# Fitting an antibody to a helical surface of nucleoside 2-deoxyribosyltransferase

An exposed helical surface poses a mixed chemical problem. Small nonpolar patches lie among histidines, glutamine and charged side chains, and a binder must cover the former without stripping the latter of water and leaving them unpaired. Here the surface belongs to a bacterial nucleoside 2-deoxyribosyltransferase, and the binder is an antibody Fv. All structures and binding effects are computed rather than measured, and they may be mistaken.

Target sequence: MKRIYISGPMTGLPGLNYGAFHLTAHQLRALGYEVVNPAEKQSESEDLSWEEYLREDLQQMLTCDTIALLPGWQASKGAHLELHVAHRVGMQIVDVEQLHRQEIAQEVDHAQT

Starting antibody: VH: QVQLQESGPGLVKPSETLSLTCTVSGFSFSNSLIHWVRQAPGKGLEWLGVIFDAGFPAYNTPFTSRLTISVDTSKNQFSLKLSSVTAADTAVYYCARHSRLSIDHWGQGTLVTVSS VL: EIVLTQSPDFQSVTPKEKVTITCRASQSVSLLFHWYQQKPDQSPKLLIKHTKKLESGIPSRFSGSGSGTDFTLTINSLEAEDAATYYCQQLGVAPPTFGQGTKLEIK

Folding the sequences together gives this model.
């Protein structure tokens, strides 16, 4: 089973993009993946500095074998940093759309059997 | 066997809070999400919000200041509160189950009319 | 937010004809794209999930296709009971969004 870190824009969007992280986490877990969702930690105290949040996020990401990029990740400086680190440490890199396409295609082929 | 049933007051005065309950059965909360969707008379479907595993809600942007979605797992009940209502909030309100990758079951809906 | 635009808004159709409803997304979306049927005074009913998979109990005259930004619902040999409003929905990107609806009436 793959252990997947979700990466994407979290700040600077209307209403914060936490819902996108949580939706994706639900969908990937329903497909049988282990998922590290950084937005689940964002309910913690706002006392942490930006650098402290970043350190925690990177620590969690480095426990994963795969980074899954949310739609719109290209506009996020944090996602670019996470992607660069993930690439350099040899993690698999996928788009969330790609995972959905792969799993849905398998489900359709199986139902035709 | 999956069942969702909305209930609420039917009539709400302007500026007051609309409160609805969705009672569910036939599935585990740990495997499903509950969405709230409304439909004004003669209009389309408008997504309001969802409650995720562990009770985290997410709201559609226009409603973030007025909407609260919650769950009481001991009663298999999901709740919606919409504050400061106006006539524009008159609609049929649905709760709907999101199982795995799709919203596959809808309650029958409950009409809420906002009128003086 | 991803805007879904359906075409047409309304269509009066003859039984046994083929009907095609299109849904265009404002940006690329995943195959987590679904179609709902809503008859008058009823709740929406899931018709097609995952772009092209019929939900259990749905007649084979319904089919779905598409990818990226362009999706279609097709009704081959329309029946009178198919008079309804049809909604597309994307669920791959938060917030989930619906198209504005396509109302089909029988001539």
């Amino acid at each position: 089973m793959k252990r997947i870190y979700i990466s994407g824009p979290m700040t600077g969007l209307p209403g914060l993009n936490y819902g996108a992280f949580h939706l994706t986490a639900h969908q990937l877990r329903a497909l049988g993946y282990e998922v590290v969702n950084p937005a689940e930690k964002q309910s913690e105290s706002e006392d942490l500095s930006w650098e402290e949040y970043l350190r925690e996020d990177l620590q969690q990401m480095l426990t994963c074998d795969t980074i899954a990029l949310l739609p719109g990740w290209q506009a996020s400086k944090g996602a670019h940093l996470e992607l660069h680190v993930a690439h350099r440490v040899g993690m698999q890199i996928v788009d969330v759309e790609q995972l959905h396409r792969q799993e849905i295609a398998q489900e359709v082929d199986h139902a035709q059997t | 066997q999956v069942q969702l049933q909305e209930s609420g007051p039917g009539l709400v005065k302007p500026s007051e809070t609309l409160s609805l309950t969705c009672t569910v059965s036939g599935f585990s909360f740990s495997n499903s999400l509950i969405h709230w969707v409304r439909q004004a008379p003669g209009k389309g479907l408008e997504w309001l919000g969802v409650i995720f595993d562990a009770g985290f809600p997410a709201y559609n942007t226009p409603f973030t200041s007025r909407l609260t979605i919650s769950v009481d797992t001991s009663k298999n009940q999901f709740s919606l509160k919409l504050s400061s209502v106006t006539a524009a909030d008159t609609a049929v309100y649905y709760c709907a189950r999101h199982s795995r990758l799709s919203i596959d079951h809808w309650g029958q809906g409950t009409l809420v009319t906002v009128s003086s | 937010e991803i805007v879904l635009t359906q075409s047409p808004d309304f269509q009066s159709v003859t039984p046994k004809e083929k009907v095609t409803i299109t849904c265009r997304a404002s940006q690329s979306v995943s195959l987590l794209f679904h179609w709902y049927q809503q008859k008058p005074d009823q709740s929406p009913k899931l018709l097609i999930k995952h772009t092209k998979k019929l939900e259990s109990g749905i007649p084979s005259r319904f089919s779905g296709s598409g990818s990226g930004t362009d999706f279609t619902l097709t009704i081959n040999s329309l029946e009178a009971e198919d008079a309804a409003t049809y909604y597309c929905q994307q669920l791959g990107v938060a917030p989930p969004t619906f198209g504005q609806g396509t109302k089909l009436e029988i001539k």

Numbering is sequential along each chain and follows no antibody scheme. Antibody residues are marked heavy or light; all others belong to the target.

At the start, the heavy chain's complementarity-determining regions (CDRs) cover the target helix that includes Gly19 through Ala30. The light chain mainly covers a second helical stretch, from Glu97 to Glu107, although the backbone of light Leu91 hydrogen-bonds to Gln27 on the first.

## The heavy-chain loops along the first helix

Trial 1 combines heavy p.Phe56Ile, heavy p.Arg100Lys and light p.Leu31Ile. Originally, heavy Phe56 rests against target His22, heavy Arg100 contacts Ala30 and hydrogen-bonds to its backbone, and light Leu31 meets Arg101. Predicted binding is essentially unchanged, so the starting design is kept. The lysine retains Ala30 but loses the hydrogen bond, heavy Ile56 retains His22, and light Ile31 adds Ile104. These substitutions may preserve enough charge and nonpolar surface to matter little.

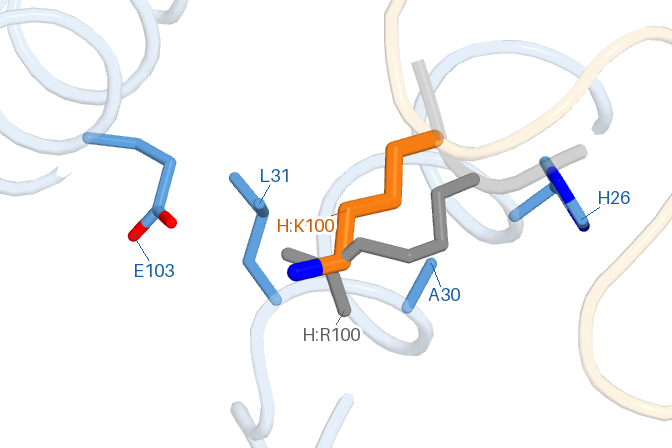
Heavy p.Arg100Lys near target His26, Ala30, Leu31 and Glu103, with the old side chain gray, the new one orange and target residues blue. Each close-up shows one of several predicted models, with close polar atoms joined by dashes; a bond that most other predictions lack is treated as absent in the text.

Trial 2 makes heavy p.Leu33Ala, p.Phe52Leu and p.Phe56Ile. Heavy Leu33 lies against target His26, heavy Phe52 spans Gly19, His22 and Leu23, and heavy Phe56 touches His22. The variant is a poorer predicted binder. Heavy Leu52 meets His22 and His26 but leaves Gly19 and Leu23, while heavy Ala33 keeps His26 and heavy Ile56 adds Glu40. Three smaller side chains probably cover the helix less completely.

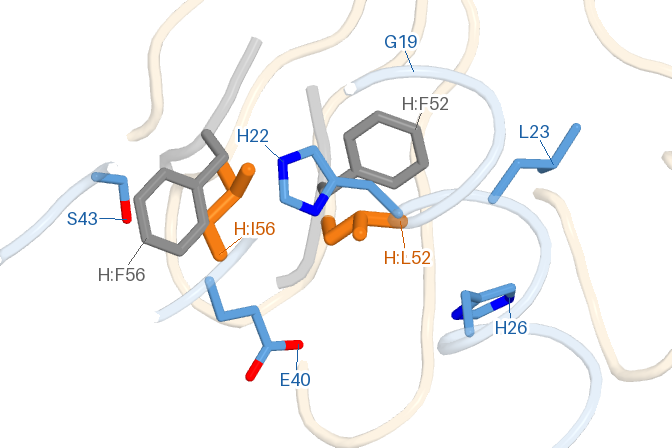
Heavy p.Phe52Leu and p.Phe56Ile with target Gly19, His22, Leu23, His26 and Glu40.

Trial 3 joins heavy p.Phe52Trp, at the Gly19, His22 and Leu23 patch, to light p.Leu32Ser and p.Leu91Gln. Light Leu32 covers target His100 and Ile104, and light Leu91 supplies the backbone bond to Gln27. The calculation strongly disfavors the combination. It yields no reliable binding geometry, so contacts cannot explain the result; crowding by tryptophan and loss of nonpolar surface are both possible.

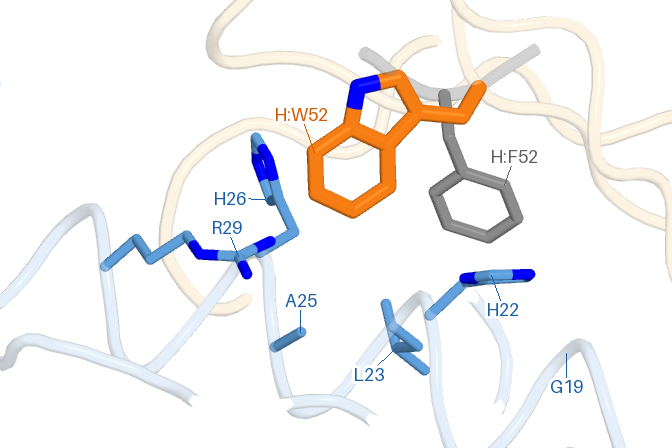
Heavy p.Phe52Trp among target Gly19, His22, Leu23, His26 and Arg29.

Trial 4 introduces heavy p.Phe52Tyr, heavy p.Arg100Ser and light p.Leu32Tyr. The outgoing residues contact, respectively, the patch around target His22, Ala30, and His100 with Ile104. Predicted binding is weaker. Heavy Tyr52 hydrogen-bonds to the Gly19 backbone and light Tyr32 to His100, but the serine leaves Ala30, the antibody shifts, and light Leu91 loses its bond to Gln27. The new hydrogen bonds apparently fail to repay what is given up.

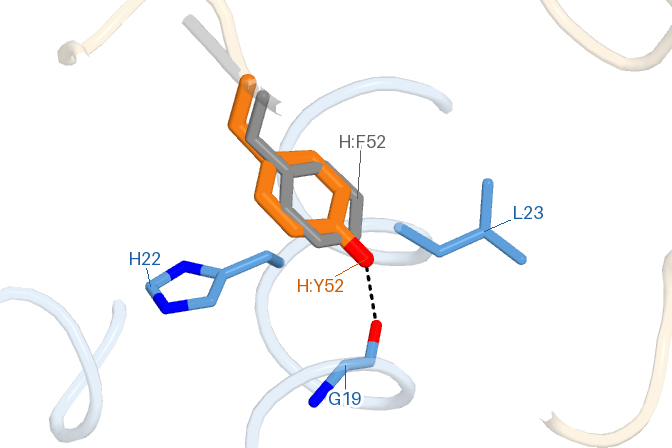
Heavy p.Phe52Tyr beside target Gly19, His22 and Leu23.

Trial 5 combines heavy p.Phe52Trp, beside target His22, with light p.Ser28Lys, p.Leu31Phe and p.Gly92His. Light Leu31 contacts Arg101, whereas light Ser28 and light Gly92 only graze Glu97 and His100, respectively. This is a much poorer predicted binder, and its placement on the target is uncertain. The tryptophan shared with trial 3 is a suspect, although neither trial isolates it.

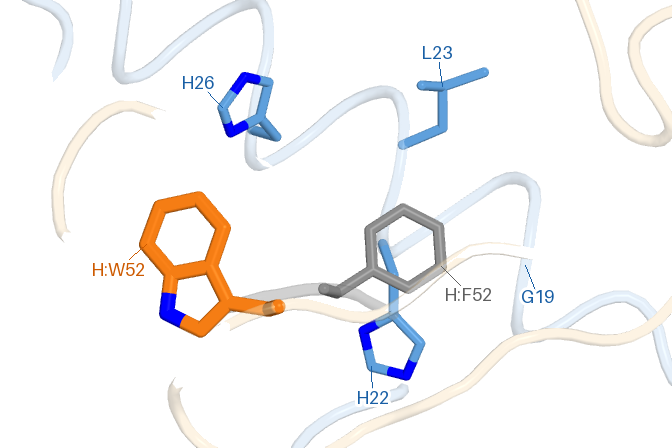
Heavy p.Phe52Trp, overlaid on the earlier design's pose, with target Gly19, His22, Leu23 and His26.

Trial 6 makes heavy p.Phe52Pro, p.Phe56Leu and p.Arg100Trp, together with light p.Val29Asn. The two phenylalanines share target His22, the arginine holds Ala30, and the valine brushes Glu97. Predicted binding is far weaker. No dependable complex emerges to show why, but proline removes an aromatic ring and may distort CDR-H2, while tryptophan replaces a flexible cation with rigid bulk.

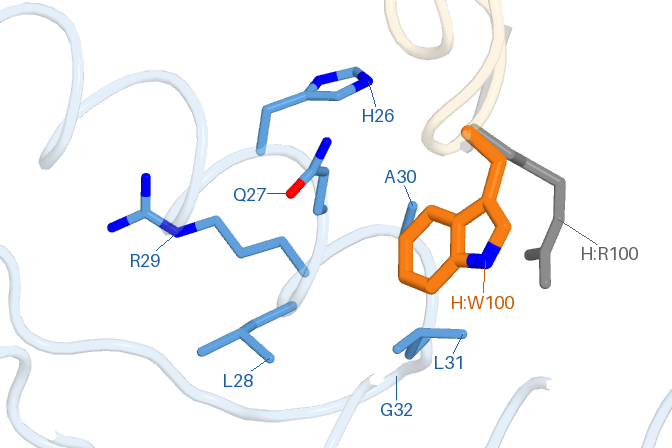
Heavy p.Arg100Trp, overlaid on the earlier design's pose, with target residues His26 through Gly32.

## The margins of the interface

Trial 7 applies light p.Leu31Ile alone to the starting design, which is still the best design so far. The leucine sits in CDR-L1 against target Arg101. The calculation shows no clear preference, and the substitution is not retained. Isoleucine keeps Arg101 and adds Ile104, as in trial 1, so an extra contact need not strengthen predicted binding.

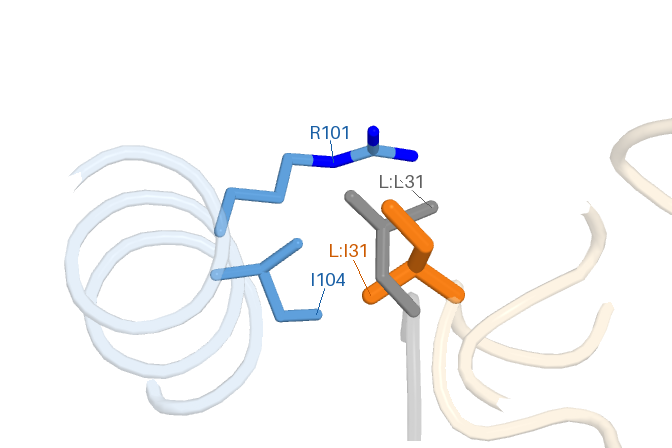
Light p.Leu31Ile beside target Arg101 and Ile104.

Trial 8 combines heavy p.Ser30Lys, p.Phe56Ile and p.Arg100Lys. The serine has no persistent target contact, the phenylalanine meets His22, and the arginine bonds to the Ala30 backbone. The variant is a better predicted binder, and all three substitutions are carried forward. Heavy Ile56 keeps His22, while heavy Lys100 touches Ala30 and hydrogen-bonds through its own backbone to His26. Comparison with trials 1 and 7 points toward heavy Lys30, yet it makes no lasting contact either. Any contribution from it is presumably indirect, perhaps through charge or loop shape.

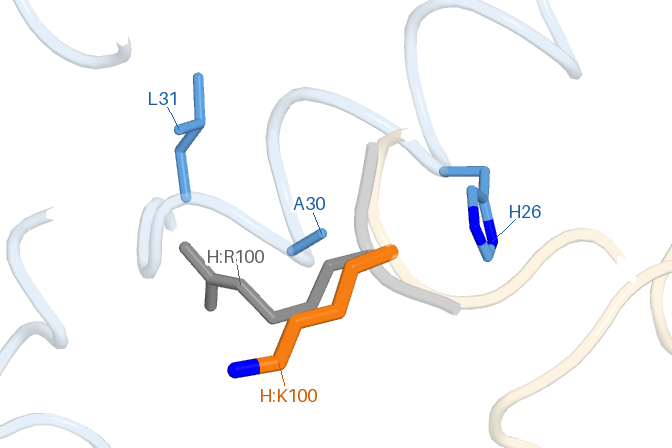
Heavy p.Arg100Lys with target His26, Ala30 and Leu31.

Trial 9 adds heavy p.Asn31Lys, p.Ala58Val and p.His98Gln, with light p.Val93Thr. Heavy His98 rests on target His26. The others make only glancing contacts: heavy Asn31 with His26, heavy Ala58 with Gly19, and light Val93 with Leu23 and Pro71. The set is favored by the calculation and becomes the best design so far. Heavy Val58 and light Ala94 now sit against Gly19, the other new side chains touch the target only faintly, and heavy Lys100 loses its bond to His26. Valine may fill the space that a glycine leaves on a helix, although its contribution is not isolated.

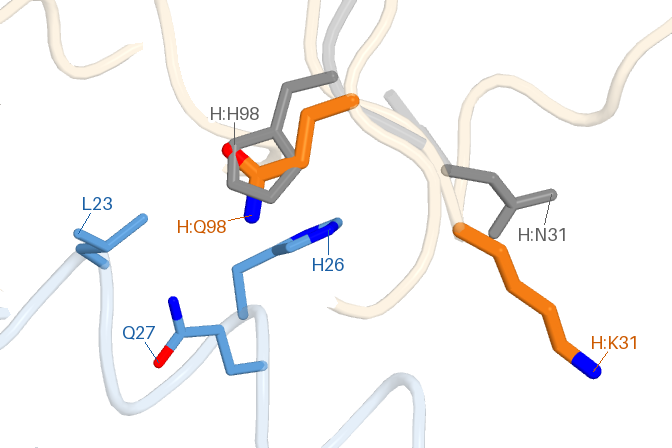
Heavy p.His98Gln and p.Asn31Lys near target Leu23, His26 and Gln27.

## The His22 and His26 face and the adjoining light-chain loops

Trial 10 makes heavy p.Lys31Ser, heavy p.Phe52Tyr and light p.Gly92Tyr. The lysine skims target His26, the phenylalanine covers His22 and Leu23, and the glycine just reaches His100. Predicted binding is weaker than for the best design so far. Heavy Tyr52 keeps both partners, and light Tyr92 gains Pro71 and a hydrogen bond to Glu97, so these contacts do not explain the decline. As in trial 4, burying a hydroxyl at heavy position 52 may carry a cost.

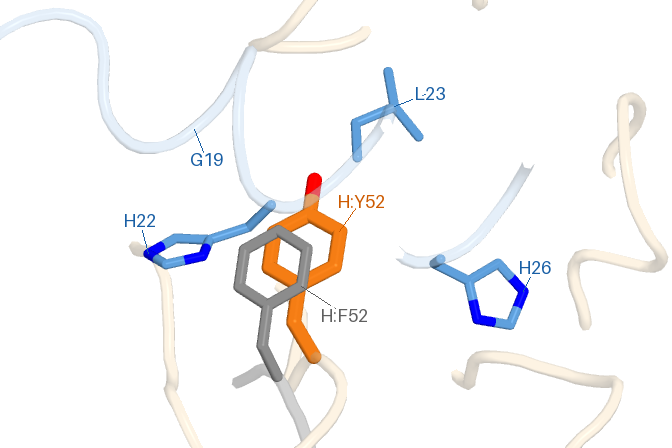
Heavy p.Phe52Tyr with target Gly19, His22, Leu23 and His26.

Trial 11 brings together heavy p.Phe52Leu and p.Ser99Asp with light p.Leu31Phe and p.Gly92Leu. Beforehand, heavy Phe52 covers target His22 and Leu23, the heavy Ser99 backbone bonds to His26, light Leu31 meets Arg101, and light Gly92 grazes His100. The variant is strongly disfavored by the calculation. Heavy Leu52 loses Leu23 and heavy Asp99 makes no stable contact, while light Phe31 gains Ile104 and light Leu92 gains Pro71. The losses on the first helix probably outweigh these additions.

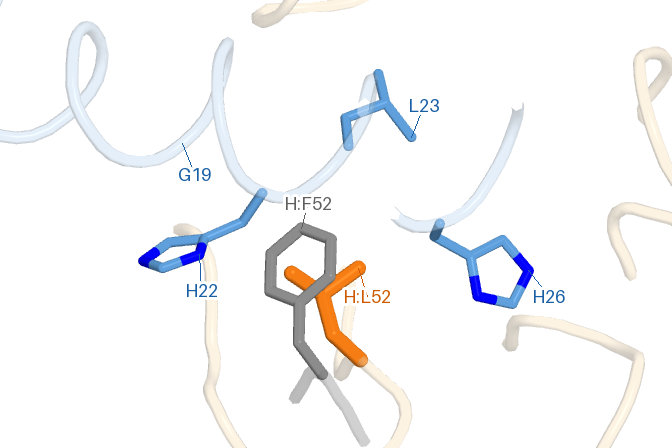
Heavy p.Phe52Leu beside target Gly19, His22, Leu23 and His26.

Trial 12 introduces heavy p.Ser32Arg, p.Leu33Lys and p.Ile56Leu, plus light p.Ser30Gly. Heavy Ser32 brushes target His26, heavy Leu33 lies against it, and heavy Ile56 meets His22; light Ser30 touches Glu97 and hydrogen-bonds to His100. The result is a far poorer predicted binder. In a shifted complex, heavy Leu56 adds Glu40 and a backbone bond to His26, but heavy Phe52 leaves Leu23 and light Gly30 lacks the His100 bond. Heavy Lys33 remains against His26, where a charge may be costly to bury.

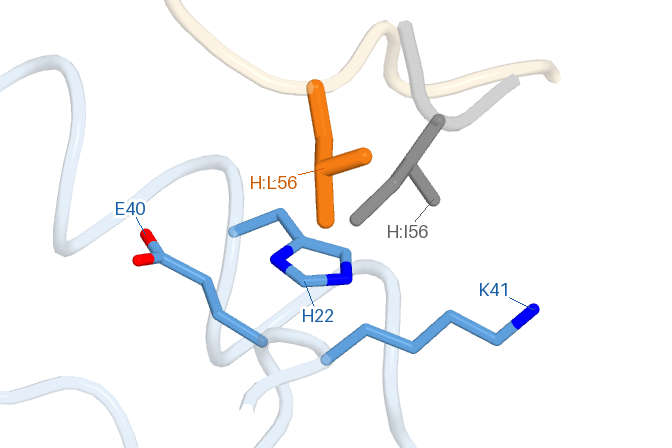
Heavy p.Ile56Leu near target His22, Glu40 and Lys41.

Trial 13 makes only heavy p.Phe52Leu, replacing the ring that covers target His22 and Leu23. Predicted binding is much weaker. Leucine retains His22 alone, and heavy Lys100 loses Ala30. Here the effect belongs to a single substitution, which may also contribute to trials 2 and 11. Nonpolar character seems insufficient at this position without the reach and flat face of the phenyl ring.

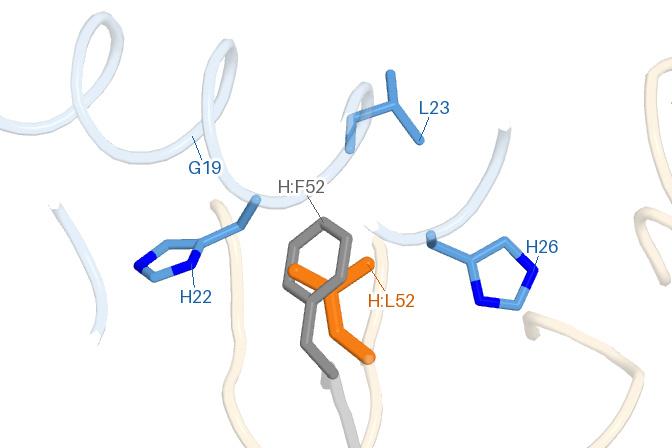
Heavy p.Phe52Leu among target Gly19, His22, Leu23 and His26.

Trial 14 combines heavy p.Leu33Tyr, p.Ile56Glu and p.Gln98His. The leucine contacts target His26, the isoleucine contacts His22, and the glutamine skims Leu23, His26 and Gln27. The calculation disfavors this set by a wide margin. Heavy Tyr33 extends across His26, Gln27 and Ala30, heavy Glu56 stays against His22 and adds a backbone bond to His26, and heavy Lys100 leaves Ala30 as the antibody moves. The larger ring may displace the helix, or the carboxylate may tolerate partial burial poorly.

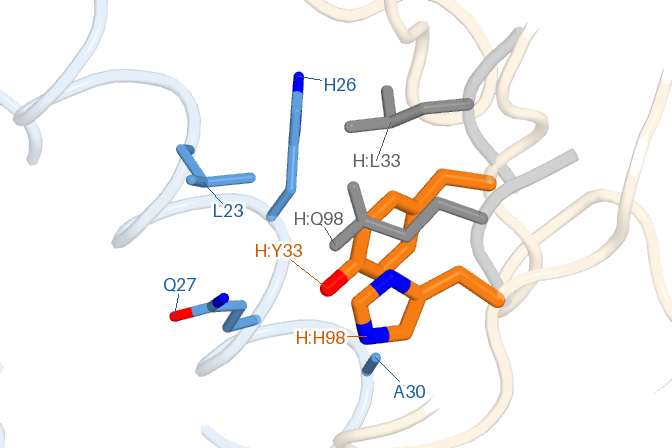
Heavy p.Leu33Tyr and p.Gln98His with target Leu23, His26, Gln27 and Ala30.

## The edges of CDR-L3 and CDR-H2

Trial 15 makes light p.Thr93Ile in the design from trial 9. This CDR-L3 threonine has only marginal contact with target Ala20 and Leu23. The variant is a much poorer predicted binder. Isoleucine settles against Pro71, and neighboring light Ala94 moves from Gly19 to Ala20. Being larger than threonine or the original valine, it may nudge the loop out of position, although such modest contact changes hardly account for the size of the effect.

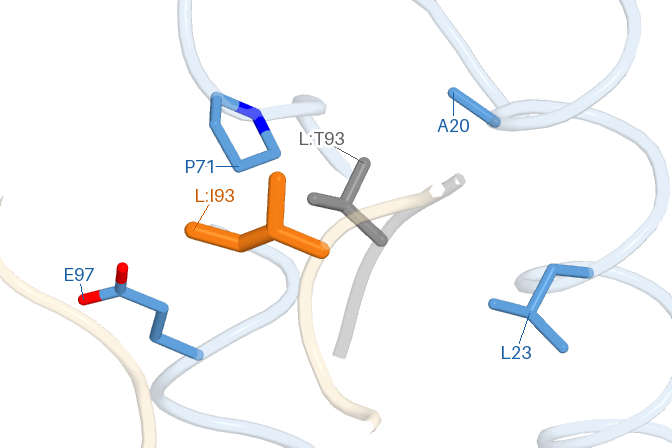
Light p.Thr93Ile near target Ala20, Leu23, Pro71 and Glu97.

Trial 16 makes heavy p.Asp53Tyr in CDR-H2, where the aspartate just grazes target His26. Predicted binding is stronger, and the substitution is kept. The tyrosine itself makes no persistent target contact. Instead the antibody shifts: heavy Phe52 trades His22 and Leu23 for Arg29 and Ala30, heavy Leu33 gains Gln27, and heavy Lys100 leaves Ala30. The benefit therefore appears indirect, arising perhaps from removal of a negative charge or from a change in loop shape.

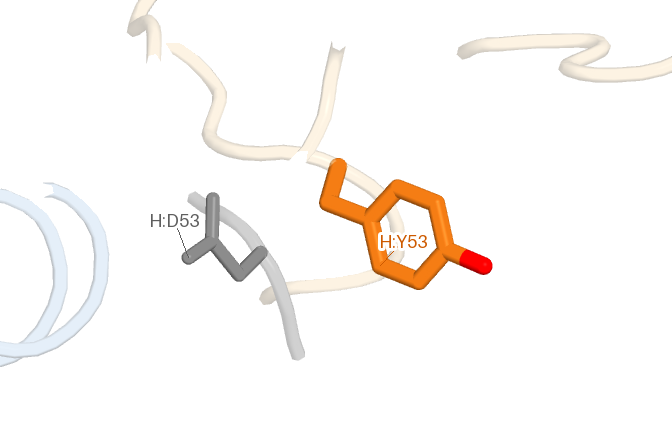
Heavy p.Asp53Tyr, with the earlier antibody overlaid on the new pose and no target residue near enough to be drawn.

## The interface as a whole

The design from trial 16 is the best overall and a far better predicted binder than the start. It carries heavy p.Ser30Lys, p.Asn31Lys, p.Asp53Tyr, p.Phe56Ile, p.Ala58Val, p.His98Gln and p.Arg100Lys, with light p.Val93Thr, and its interface is modelled with confidence.

Final antibody: VH: QVQLQESGPGLVKPSETLSLTCTVSGFSFKKSLIHWVRQAPGKGLEWLGVIFYAGIPVYNTPFTSRLTISVDTSKNQFSLKLSSVTAADTAVYYCARQSKLSIDHWGQGTLVTVSS VL: EIVLTQSPDFQSVTPKEKVTITCRASQSVSLLFHWYQQKPDQSPKLLIKHTKKLESGIPSRFSGSGSGTDFTLTINSLEAEDAATYYCQQLGTAPPTFGQGTKLEIK

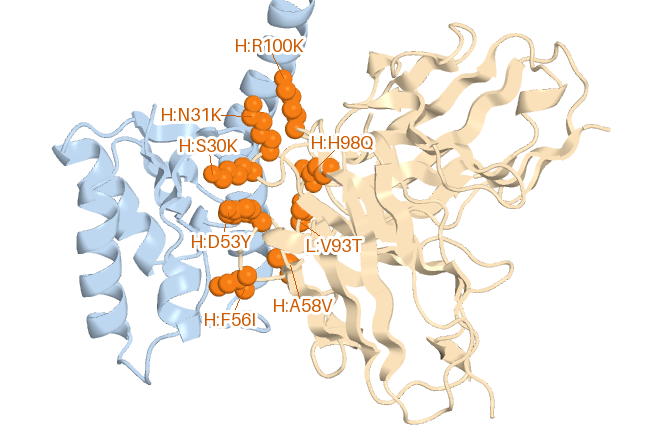
The whole final complex, with the target pale blue, the antibody pale orange and side chains that differ from the start as orange spheres.

On the first helix, the predictions favor nonpolar coverage by the heavy chain. Phenylalanine at heavy position 52 has the clearest support, since leucine alone greatly weakens predicted binding and every combination replacing this residue is disfavored. It finishes against target His26, Arg29 and Ala30. Aliphatic residues accompany it: heavy Leu33 on His26 and Gln27, heavy Ile56 on His22 and Glu40, and heavy Val58 on Gly19 and His22. Light Ala94 and light Pro96 cover Leu23, while the light Leu91 backbone bonds to Gln27.

On the second helix, the favored design places heavy Leu101 and light Leu32 against target His100, light Leu31 against Arg101 and Ile104, and light Ser30 against Glu97. Light His50 hydrogen-bonds to Glu107, which heavy Lys100 also reaches. Most of these positions are not tested singly.

The predictions argue against isoleucine in place of the small, polar light Thr93 and, less certainly, against a tiny, charged or aromatic residue at heavy position 33. They favor preserving the nonpolar core while adjusting its margins, as with heavy Tyr53, and they do not reward extra contacts or hydrogen bonds gained at that core's expense.